The target is a bacterial RelE/StbE replicon stabilization toxin.

Target sequence: MFDFQIAETKNFQKIKQSIDKNVYDKIVNIVYPQLRSNPYFGTNIKKLKGKFEGYYRYRVGNYRLFYLIEDEKVLIVVTDFRHRQNAYG

Starting antibody Fv, numbered sequentially along each chain: VH: QVKLQQSGAEFVKAGASVKLSCKTSGYNFTNSTMHWVKQSPGQGLEWIGEIIVVIDLTNYNQKFKGKATLTVDKSSSTAYMHLNSLTSEDSAVYYCTSDYRLSFSWGQGTTVTVSS VL: DIELTQSPLSLPVSLGDQASISCTSSQSLDDEYDEASLHWYLQKPGQSPKLLIYTTSDRYSGVPDRFSGSGSGTDFTLKISRVEAADLGIYFCSQADDGTKTFGGGTKLEIK

In silico complex, binder last:
Amino acid sequence: MFDFQIAETKNFQKIKQSIDKNVYDKIVNIVYPQLRSNPYFGTNIKKLKGKFEGYYRYRVGNYRLFYLIEDEKVLIVVTDFRHRQNAYG
Amino acid sequence: QVKLQQSGAEFVKAGASVKLSCKTSGYNFTNSTMHWVKQSPGQGLEWIGEIIVVIDLTNYNQKFKGKATLTVDKSSSTAYMHLNSLTSEDSAVYYCTSDYRLSFSWGQGTTVTVSS
Amino acid sequence: DIELTQSPLSLPVSLGDQASISCTSSQSLDDEYDEASLHWYLQKPGQSPKLLIYTTSDRYSGVPDRFSGSGSGTDFTLKISRVEAADLGIYFCSQADDGTKTFGGGTKLEIK
């Protein structure tokens, strides 16, 4: 059984350039391994609804990392990274 | 077939320590999260903590910090929980439970009985 | 910590009845765009708990459609449309939020 792979959208690649180094290090070293391990469940993971139906988010302090799960491809598509106050706007 | 096989019952004196094991098979243990849950007689379930196996990262319920220590042995696909300084209030059934993708599996439980 | 309160503590039923179990949280578990990470388990006598419902309303693999979950905010409900003997046992709700997990105190579904 293959591990999930991480793919990043062009939108996330742009956002990545402005993320504080400490936060980005947490994403790469802690968040991504957890998502590869299980993108469906975790104490920082929530399934989204409404206009974001189909998305999940991972809580990184005051930020939210948004992603999709393409289960048949065993792929996690990281799409966005937003501050909690404007995460859904 | 996913299987979580827990170690046998423990009968120990107050003040002692115990190390419980949870041997797994039938899934990718390394790419999973192992949780431990306490069930006291006639009471509900209490989450003790979790270990994210791939990065060996633990998160504890504050109530169990200092009481429980979670570890894993990836080569044997086995999770462990060490409970120290046992009291009669630690007498309970302890479950390991694993989540792996959309699969949730529970061990059969280990009874710990602490005598004064 | 988020506390979960289940009601009733004991629910006597006849086979074929509808059963309804409540789980109330001390804090809201969702918002406009989040699903509550509110789950339901059944523990049959002598067995470990088994997951029935995850994320408020999603049935776990192999769970019959007579089980349904609903709710939002602080108030959540598990319904069993036609109780069968296999449904008897203790039901627990749980939540996973803010890096912690808590369980409700349990509801025993038993025959009248």

All structures and binding effects here are computed, not measured.

## Trial 1

Q: VH Asp99 grazes target Asn38 and Phe41, while VL Asp34 contacts target Lys46 and Lys49 and salt-bridges Arg57. Does VH p.Asp99Asn with VL p.Asp34Tyr at least match the starting design?

A: Yes, predicted binding is similar, and the start remains the running best. Asn99 gains a backbone hydrogen bond to target Asn38, and Tyr34 packs against target Lys46 and Leu48, perhaps offsetting the lost salt bridge.

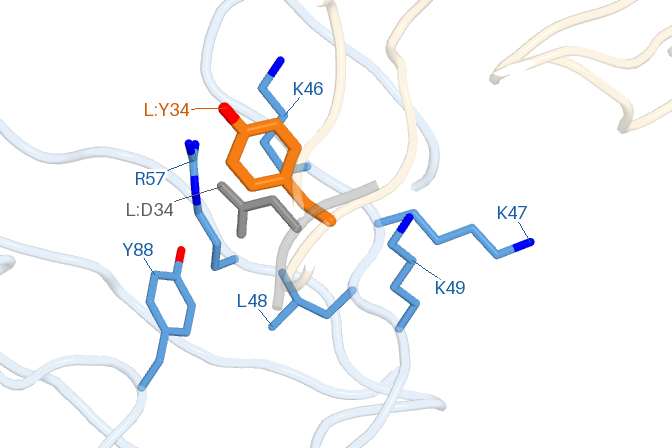
VL p.Asp34Tyr near target Lys46, Leu48 and Arg57, with the old side chain gray, the new orange and target residues blue. Each close-up shows one of several predicted models, with close polar atoms joined by dashes; only those that persist from model to model count as bonds in the text.

## Trial 2

Q: VH Leu57 skims target Ile30 and Gln34, and VL Tyr54 rests against target Phe41. Is VH p.Leu57Ile with VL p.Tyr54Ser favourable?

A: No, it is predicted to be highly unfavourable and is dropped. No reliable complex emerges. Serine may be too small to cover target Phe41, though neither substitution is tested alone.

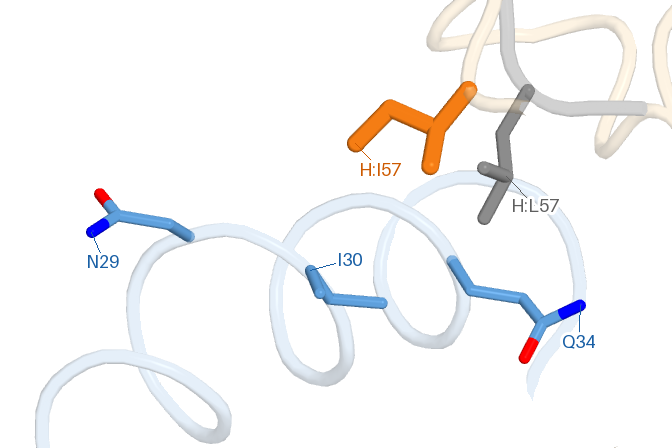
VH p.Leu57Ile near target Ile30 and Gln34.

## Trial 3

Q: VH Tyr100 packs against target Met1, VL Ser37 brushes target Ile45 and Lys46, and VL Asp98 salt-bridges target Arg59. What is VH p.Tyr100Met with VL p.Ser37Asp and p.Asp98Ser likely to do?

A: Likely diminish binding sharply, so it is discarded. The modelled placement is uncertain, and the cost could lie in the lost ring or either charge change.

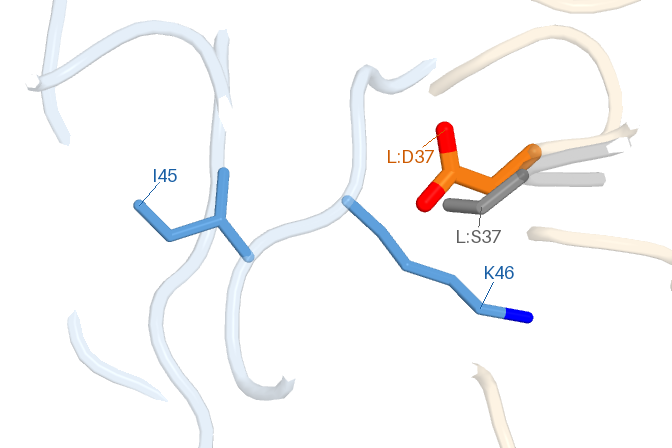
VL p.Ser37Asp overlaid on the earlier pose, near target Ile45 and Lys46.

## Trial 4

Q: VH Glu50 hydrogen-bonds to target Thr43, and VH Leu57 skims target Ile30 and Gln34. Does VH p.Glu50Arg with p.Leu57Tyr hold up against the running best?

A: No, it falls short in the prediction and is dropped. Arg50 keeps the hydrogen bond, Tyr57 finds no lasting partner, and VH Ile55 loses target Pro33. Charge reversal may contribute, but the contacts leave the cause open.

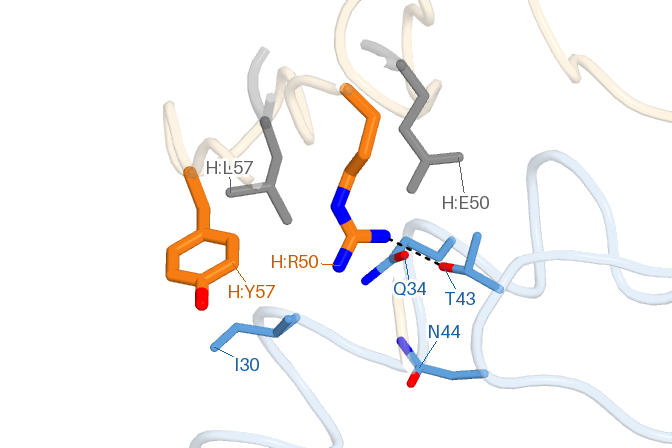
VH p.Glu50Arg and p.Leu57Tyr near target Ile30, Gln34 and Thr43.

## Trial 5

Q: VL Glu35 pairs backbones with target Lys47 and lies against Lys49, VL Ser37 brushes target Ile45 and Lys46, and VL Asp97 salt-bridges target Lys46. Would VL p.Glu35Gly, p.Ser37Asp and p.Asp97His together help?

A: No, predicted binding is far worse, and they are discarded. No dependable pose forms. Glycine may loosen the paired backbone, and p.Ser37Asp, shared with trial 3, is also suspect.

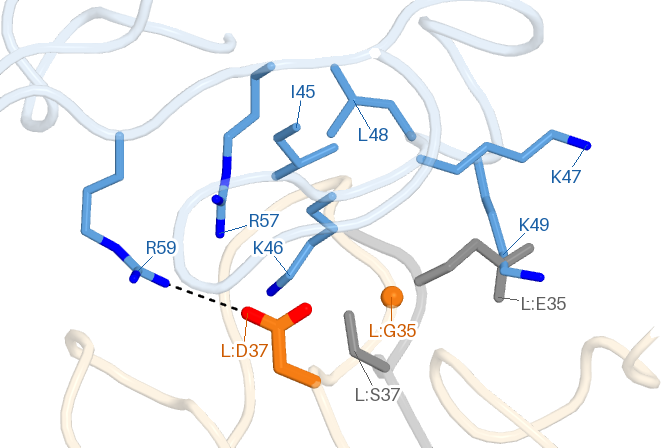
VL p.Glu35Gly and p.Ser37Asp near target Ile45, Lys46, Lys47 and Lys49.

## Trial 6

Q: VH Arg101 packs against target Met1, Phe4 and Tyr40 and hydrogen-bonds to Phe2 and Asn38. VL Asp30 and Asp98 salt-bridge target Lys49 and Arg59, respectively. What should VH p.Arg101Val with VL p.Asp30Trp and p.Asp98Glu do?

A: Likely weaken binding greatly, so none is kept. The pose is unresolved. Valine lacks arginine's reach and hydrogen-bonding tip, a plausible cause alongside the lost VL Asp30 charge.

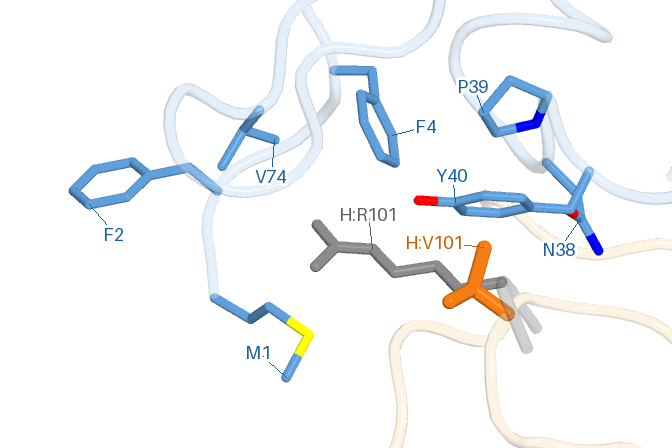
VH p.Arg101Val overlaid on the earlier pose, near target Phe2, Phe4 and Tyr40.

## Trial 7

Q: VH Leu102 lies against target Tyr40 and Phe41, and VL Asp98 salt-bridges target Arg59. Does VH p.Leu102Lys with VL p.Asp98Asn measure up to the running best?

A: Yes, it is predicted to surpass it and becomes the running best. Lys102 keeps target Tyr40, Asn98 pairs backbones with target Thr43, and VL Asp97 takes over the salt bridge to Arg59. The pair may help by adding backbone bonding while that charge stays satisfied.

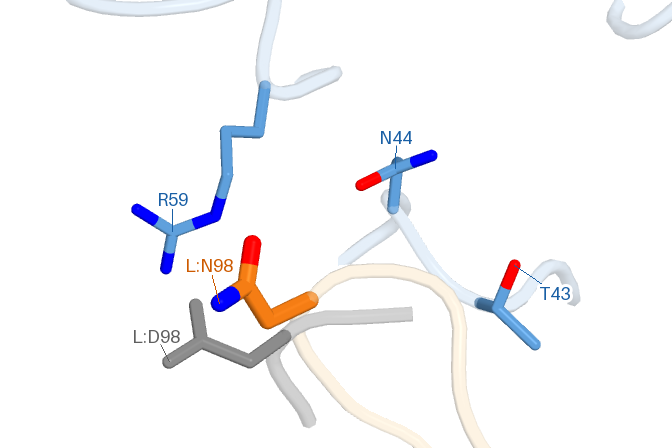
VL p.Asp98Asn near target Thr43 and Arg59.

## Trial 8

Q: VL Ser37 brushes target Ile45 and Lys46, and VL Tyr54 rests against target Phe41. Is VL p.Ser37Ala with p.Tyr54Glu favourable?

A: It is predicted to be neutral and is not adopted. Ala37 has no stable contact, while Glu54 still packs against target Phe41. Position 54 may therefore need length more than a ring.

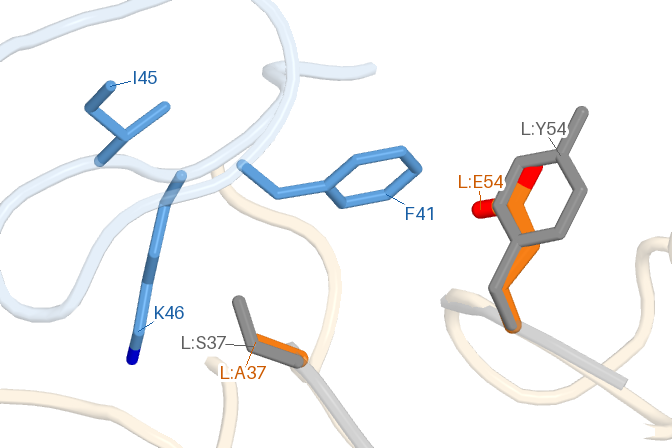
VL p.Tyr54Glu and p.Ser37Ala near target Phe41, Ile45 and Lys46.

## Trial 9

Q: VH Ile52 packs against target Gln34, and VH Arg101 engages target Phe2, Phe4 and Asn38. What is VH p.Ile52Val with p.Arg101Pro likely to do?

A: Likely diminish binding severely, and it is dropped. No trustworthy pose remains. Proline removes the long side chain and constrains the backbone. Together with trial 6, this suggests that Arg101 is an anchor.

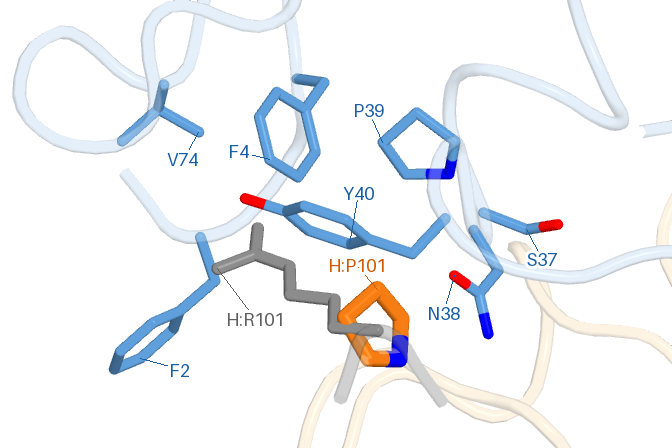
VH p.Arg101Pro overlaid on the earlier pose, near target Phe2, Phe4 and Asn38.

## Trial 10

Q: VH Asn31 hydrogen-bonds to target Asp3, and VH Ile55 packs against target Ile30. Does VH p.Asn31Met with p.Ile55Val clear the bar set by the running best?

A: It roughly matches it in the prediction, without replacing it. Met31 lies against target Asp3, Arg36 and Ser37, and Val55 meets target Pro33. Broader packing may compensate for the hydrogen bonds to Asp3 lost at VH 28 and 31.

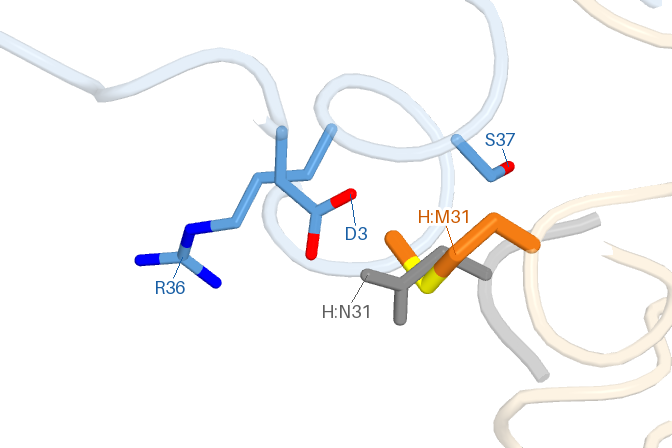
VH p.Asn31Met near target Asp3, Arg36 and Ser37.

## Trial 11

Q: The VH Asp99 backbone hydrogen-bonds to target Asn38, while VL Glu35 pairs backbones with target Lys47 and lies against Lys49. Would VH p.Asp99Glu with VL p.Glu35Tyr help?

A: Yes, the pair is predicted to be favourable and becomes the running best. Glu99 only grazes the target. Tyr35 keeps the old contacts, adds packing against target Leu48 and hydrogen-bonds to Glu53. Its ring and hydroxyl plausibly suit this mixed surface, though its contribution is not isolated.

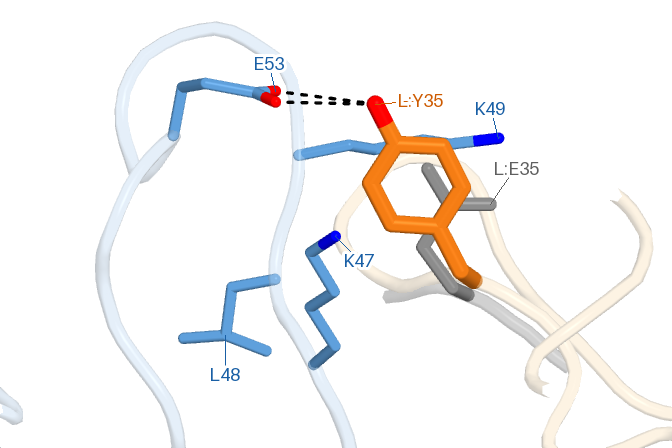
VL p.Glu35Tyr near target Lys47, Leu48, Lys49 and Glu53.

## Trial 12

Q: VH Asn28 hydrogen-bonds to target Asp3, and VH Leu57 skims target Ile30. What should VH p.Asn28Tyr with p.Leu57Asp do?

A: Likely nothing, so the running best stands. Tyr28 merely brushes target Asp3, and Asp57 has no persistent contact. A new hydrogen bond from VH Asn31 to target Ser37 may compensate.

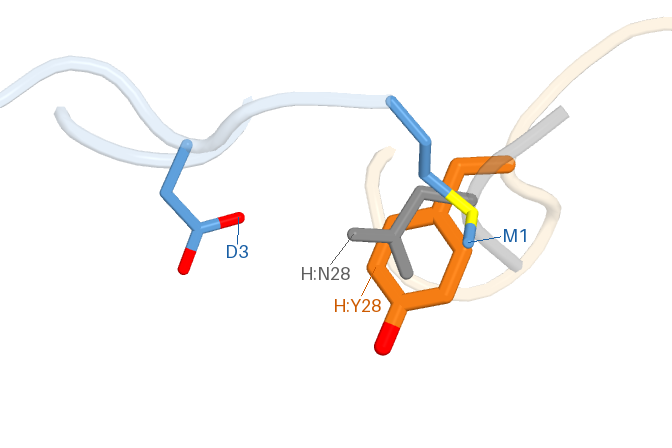
VH p.Asn28Tyr near target Met1 and Asp3.

## Trial 13

Q: VH Leu57 skims target Ile30, VH Ser103 has no regular partner, and VL Lys101 packs against target Thr43. Do VH p.Leu57Lys and p.Ser103Thr with VL p.Lys101Met keep pace with the running best?

A: Yes, they are predicted to surpass it, and all are carried forward. Lys57 packs against target Ile30, Thr103 stays uninvolved, and Met101 eases away from target Thr43. VH Glu99 now hydrogen-bonds to target Asn38, and VH Ile52 reaches target Pro33, so the benefit may be partly indirect.

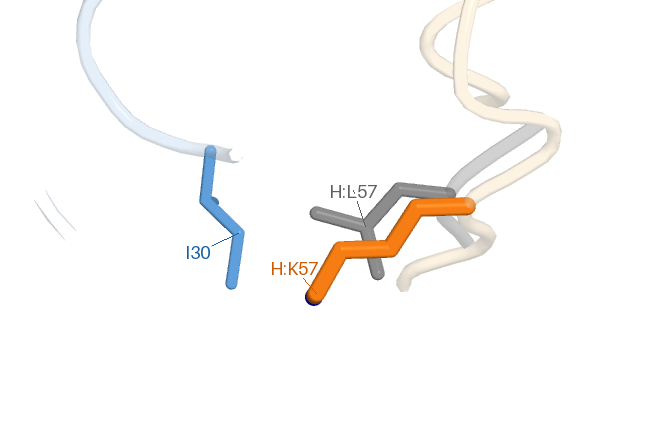
VH p.Leu57Lys near target Ile30.

## Trial 14

Q: VH Phe104 packs against target Asn38 and Phe41, while VL Asn98 hydrogen-bonds to target Thr43 and Arg59. Is VH p.Phe104Trp with VL p.Asn98Thr favourable?

A: No, it is predicted to be unfavourable and is dropped. Trp104 keeps target Phe41 but loses Asn38, and Thr98 gives up its hydrogen bonds. The larger ring or the branched threonine may fit poorly.

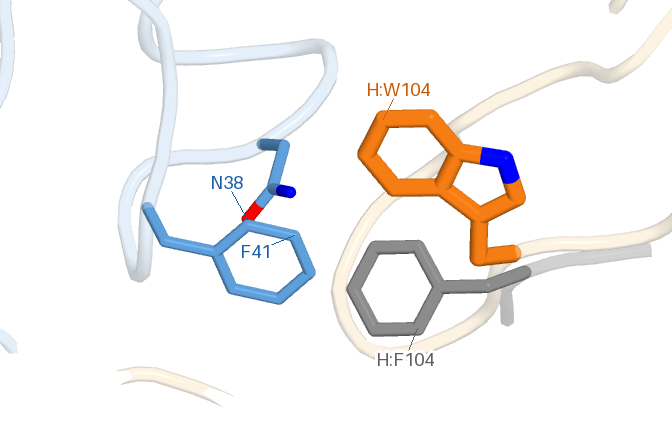
VH p.Phe104Trp near target Asn38 and Phe41.

## Trial 15

Q: VH Lys57 packs against target Ile30, and VL Ala96 against target Thr43, which VL Thr100 grazes. What is VH p.Lys57Ile with VL p.Ala96Gln and p.Thr100Gln likely to do?

A: Likely little, and none is kept. Gln96 extends to target Gly42, while Ile57 and Gln100 make only glancing contact, so gains and losses may cancel. Tolerance of Ile57 here points toward VL p.Tyr54Ser as the problem in trial 2.

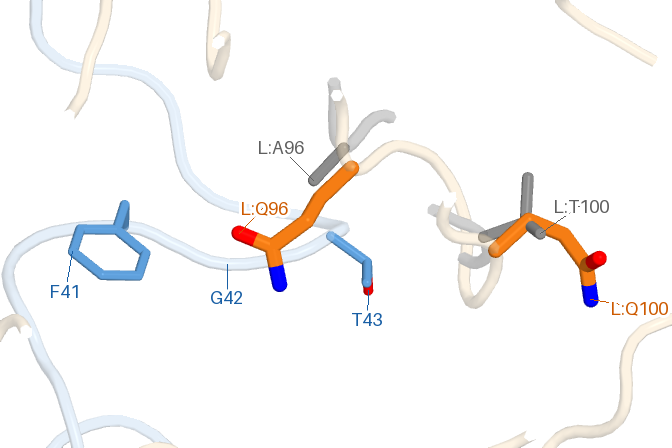
VL p.Ala96Gln and p.Thr100Gln near target Gly42 and Thr43.

## Trial 16

Q: VH Asn59 brushes target Gln34, and VL Thr100 grazes target Thr43. Does VH p.Asn59Leu with VL p.Thr100Ser hold its own?

A: Yes, predicted binding is about equal, and the running best stays. Both new residues only skim target Thr43, suggesting that these positions are peripheral.

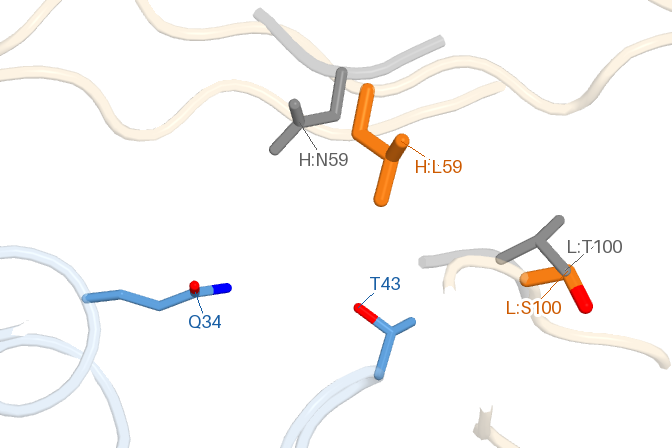
VL p.Thr100Ser and VH p.Asn59Leu near target Gln34 and Thr43.

## Trial 17

Q: VH Val54 packs against target Pro33, and VL Glu32 brushes target Lys49. Would VH p.Val54Ser with VL p.Glu32Leu help?

A: It is predicted to be neutral and is not adopted. Ser54 loosens contact with target Pro33, and Leu32 still just brushes target Lys49. Neither position seems to bear much load.

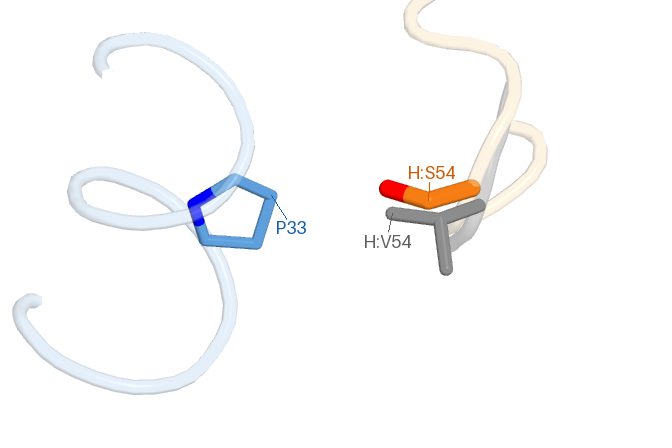
VH p.Val54Ser near target Pro33.

## What the predictions favor

The best design comes from trial 13 and is predicted to bind far better than the start, with a confidently modelled interface. It carries VH p.Leu57Lys, p.Asp99Glu, p.Leu102Lys and p.Ser103Thr, and VL p.Glu35Tyr, p.Asp98Asn and p.Lys101Met.

Final sequence: VH: QVKLQQSGAEFVKAGASVKLSCKTSGYNFTNSTMHWVKQSPGQGLEWIGEIIVVIDKTNYNQKFKGKATLTVDKSSSTAYMHLNSLTSEDSAVYYCTSEYRKTFSWGQGTTVTVSS VL: DIELTQSPLSLPVSLGDQASISCTSSQSLDDEYDYASLHWYLQKPGQSPKLLIYTTSDRYSGVPDRFSGSGSGTDFTLKISRVEAADLGIYFCSQADNGTMTFGGGTKLEIK

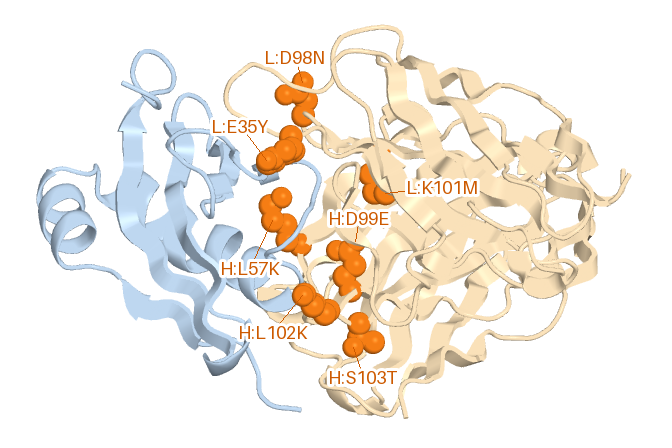
The final complex, with the target pale blue, the binder pale orange and changed side chains as orange spheres.

In VH, the predictions favor long side chains with charged tips: Arg101 against target Phe2, Phe4 and Val74, Lys102 lying against target Tyr40 and salt-bridging Asp71, and Glu99 hydrogen-bonding to target Asn38. Target Phe41 wants substantial packing partners, here VH Phe104 and VL Tyr54.

In VL, they favor backbone pairing, with Tyr33 and Tyr35 along target Lys49 and Lys47, and Asn98 and Gly99 at target Thr43. Tyr35 also supplies a hydroxyl for target Glu53, Asn98 a polar partner for target Arg59, and Asp58 a countercharge for target Lys47. VH 28, 31, 54 and 59 and VL 32 and 100 appear more forgiving.

The clearest things to avoid are replacing VH Arg101 with a short side chain and placing aspartate at VL 37. Serine at VL 54, glycine at VL 35, arginine at VH 50, tryptophan at VH 104 and threonine at VL 98 also merit caution, although each of these was tried only alongside other substitutions.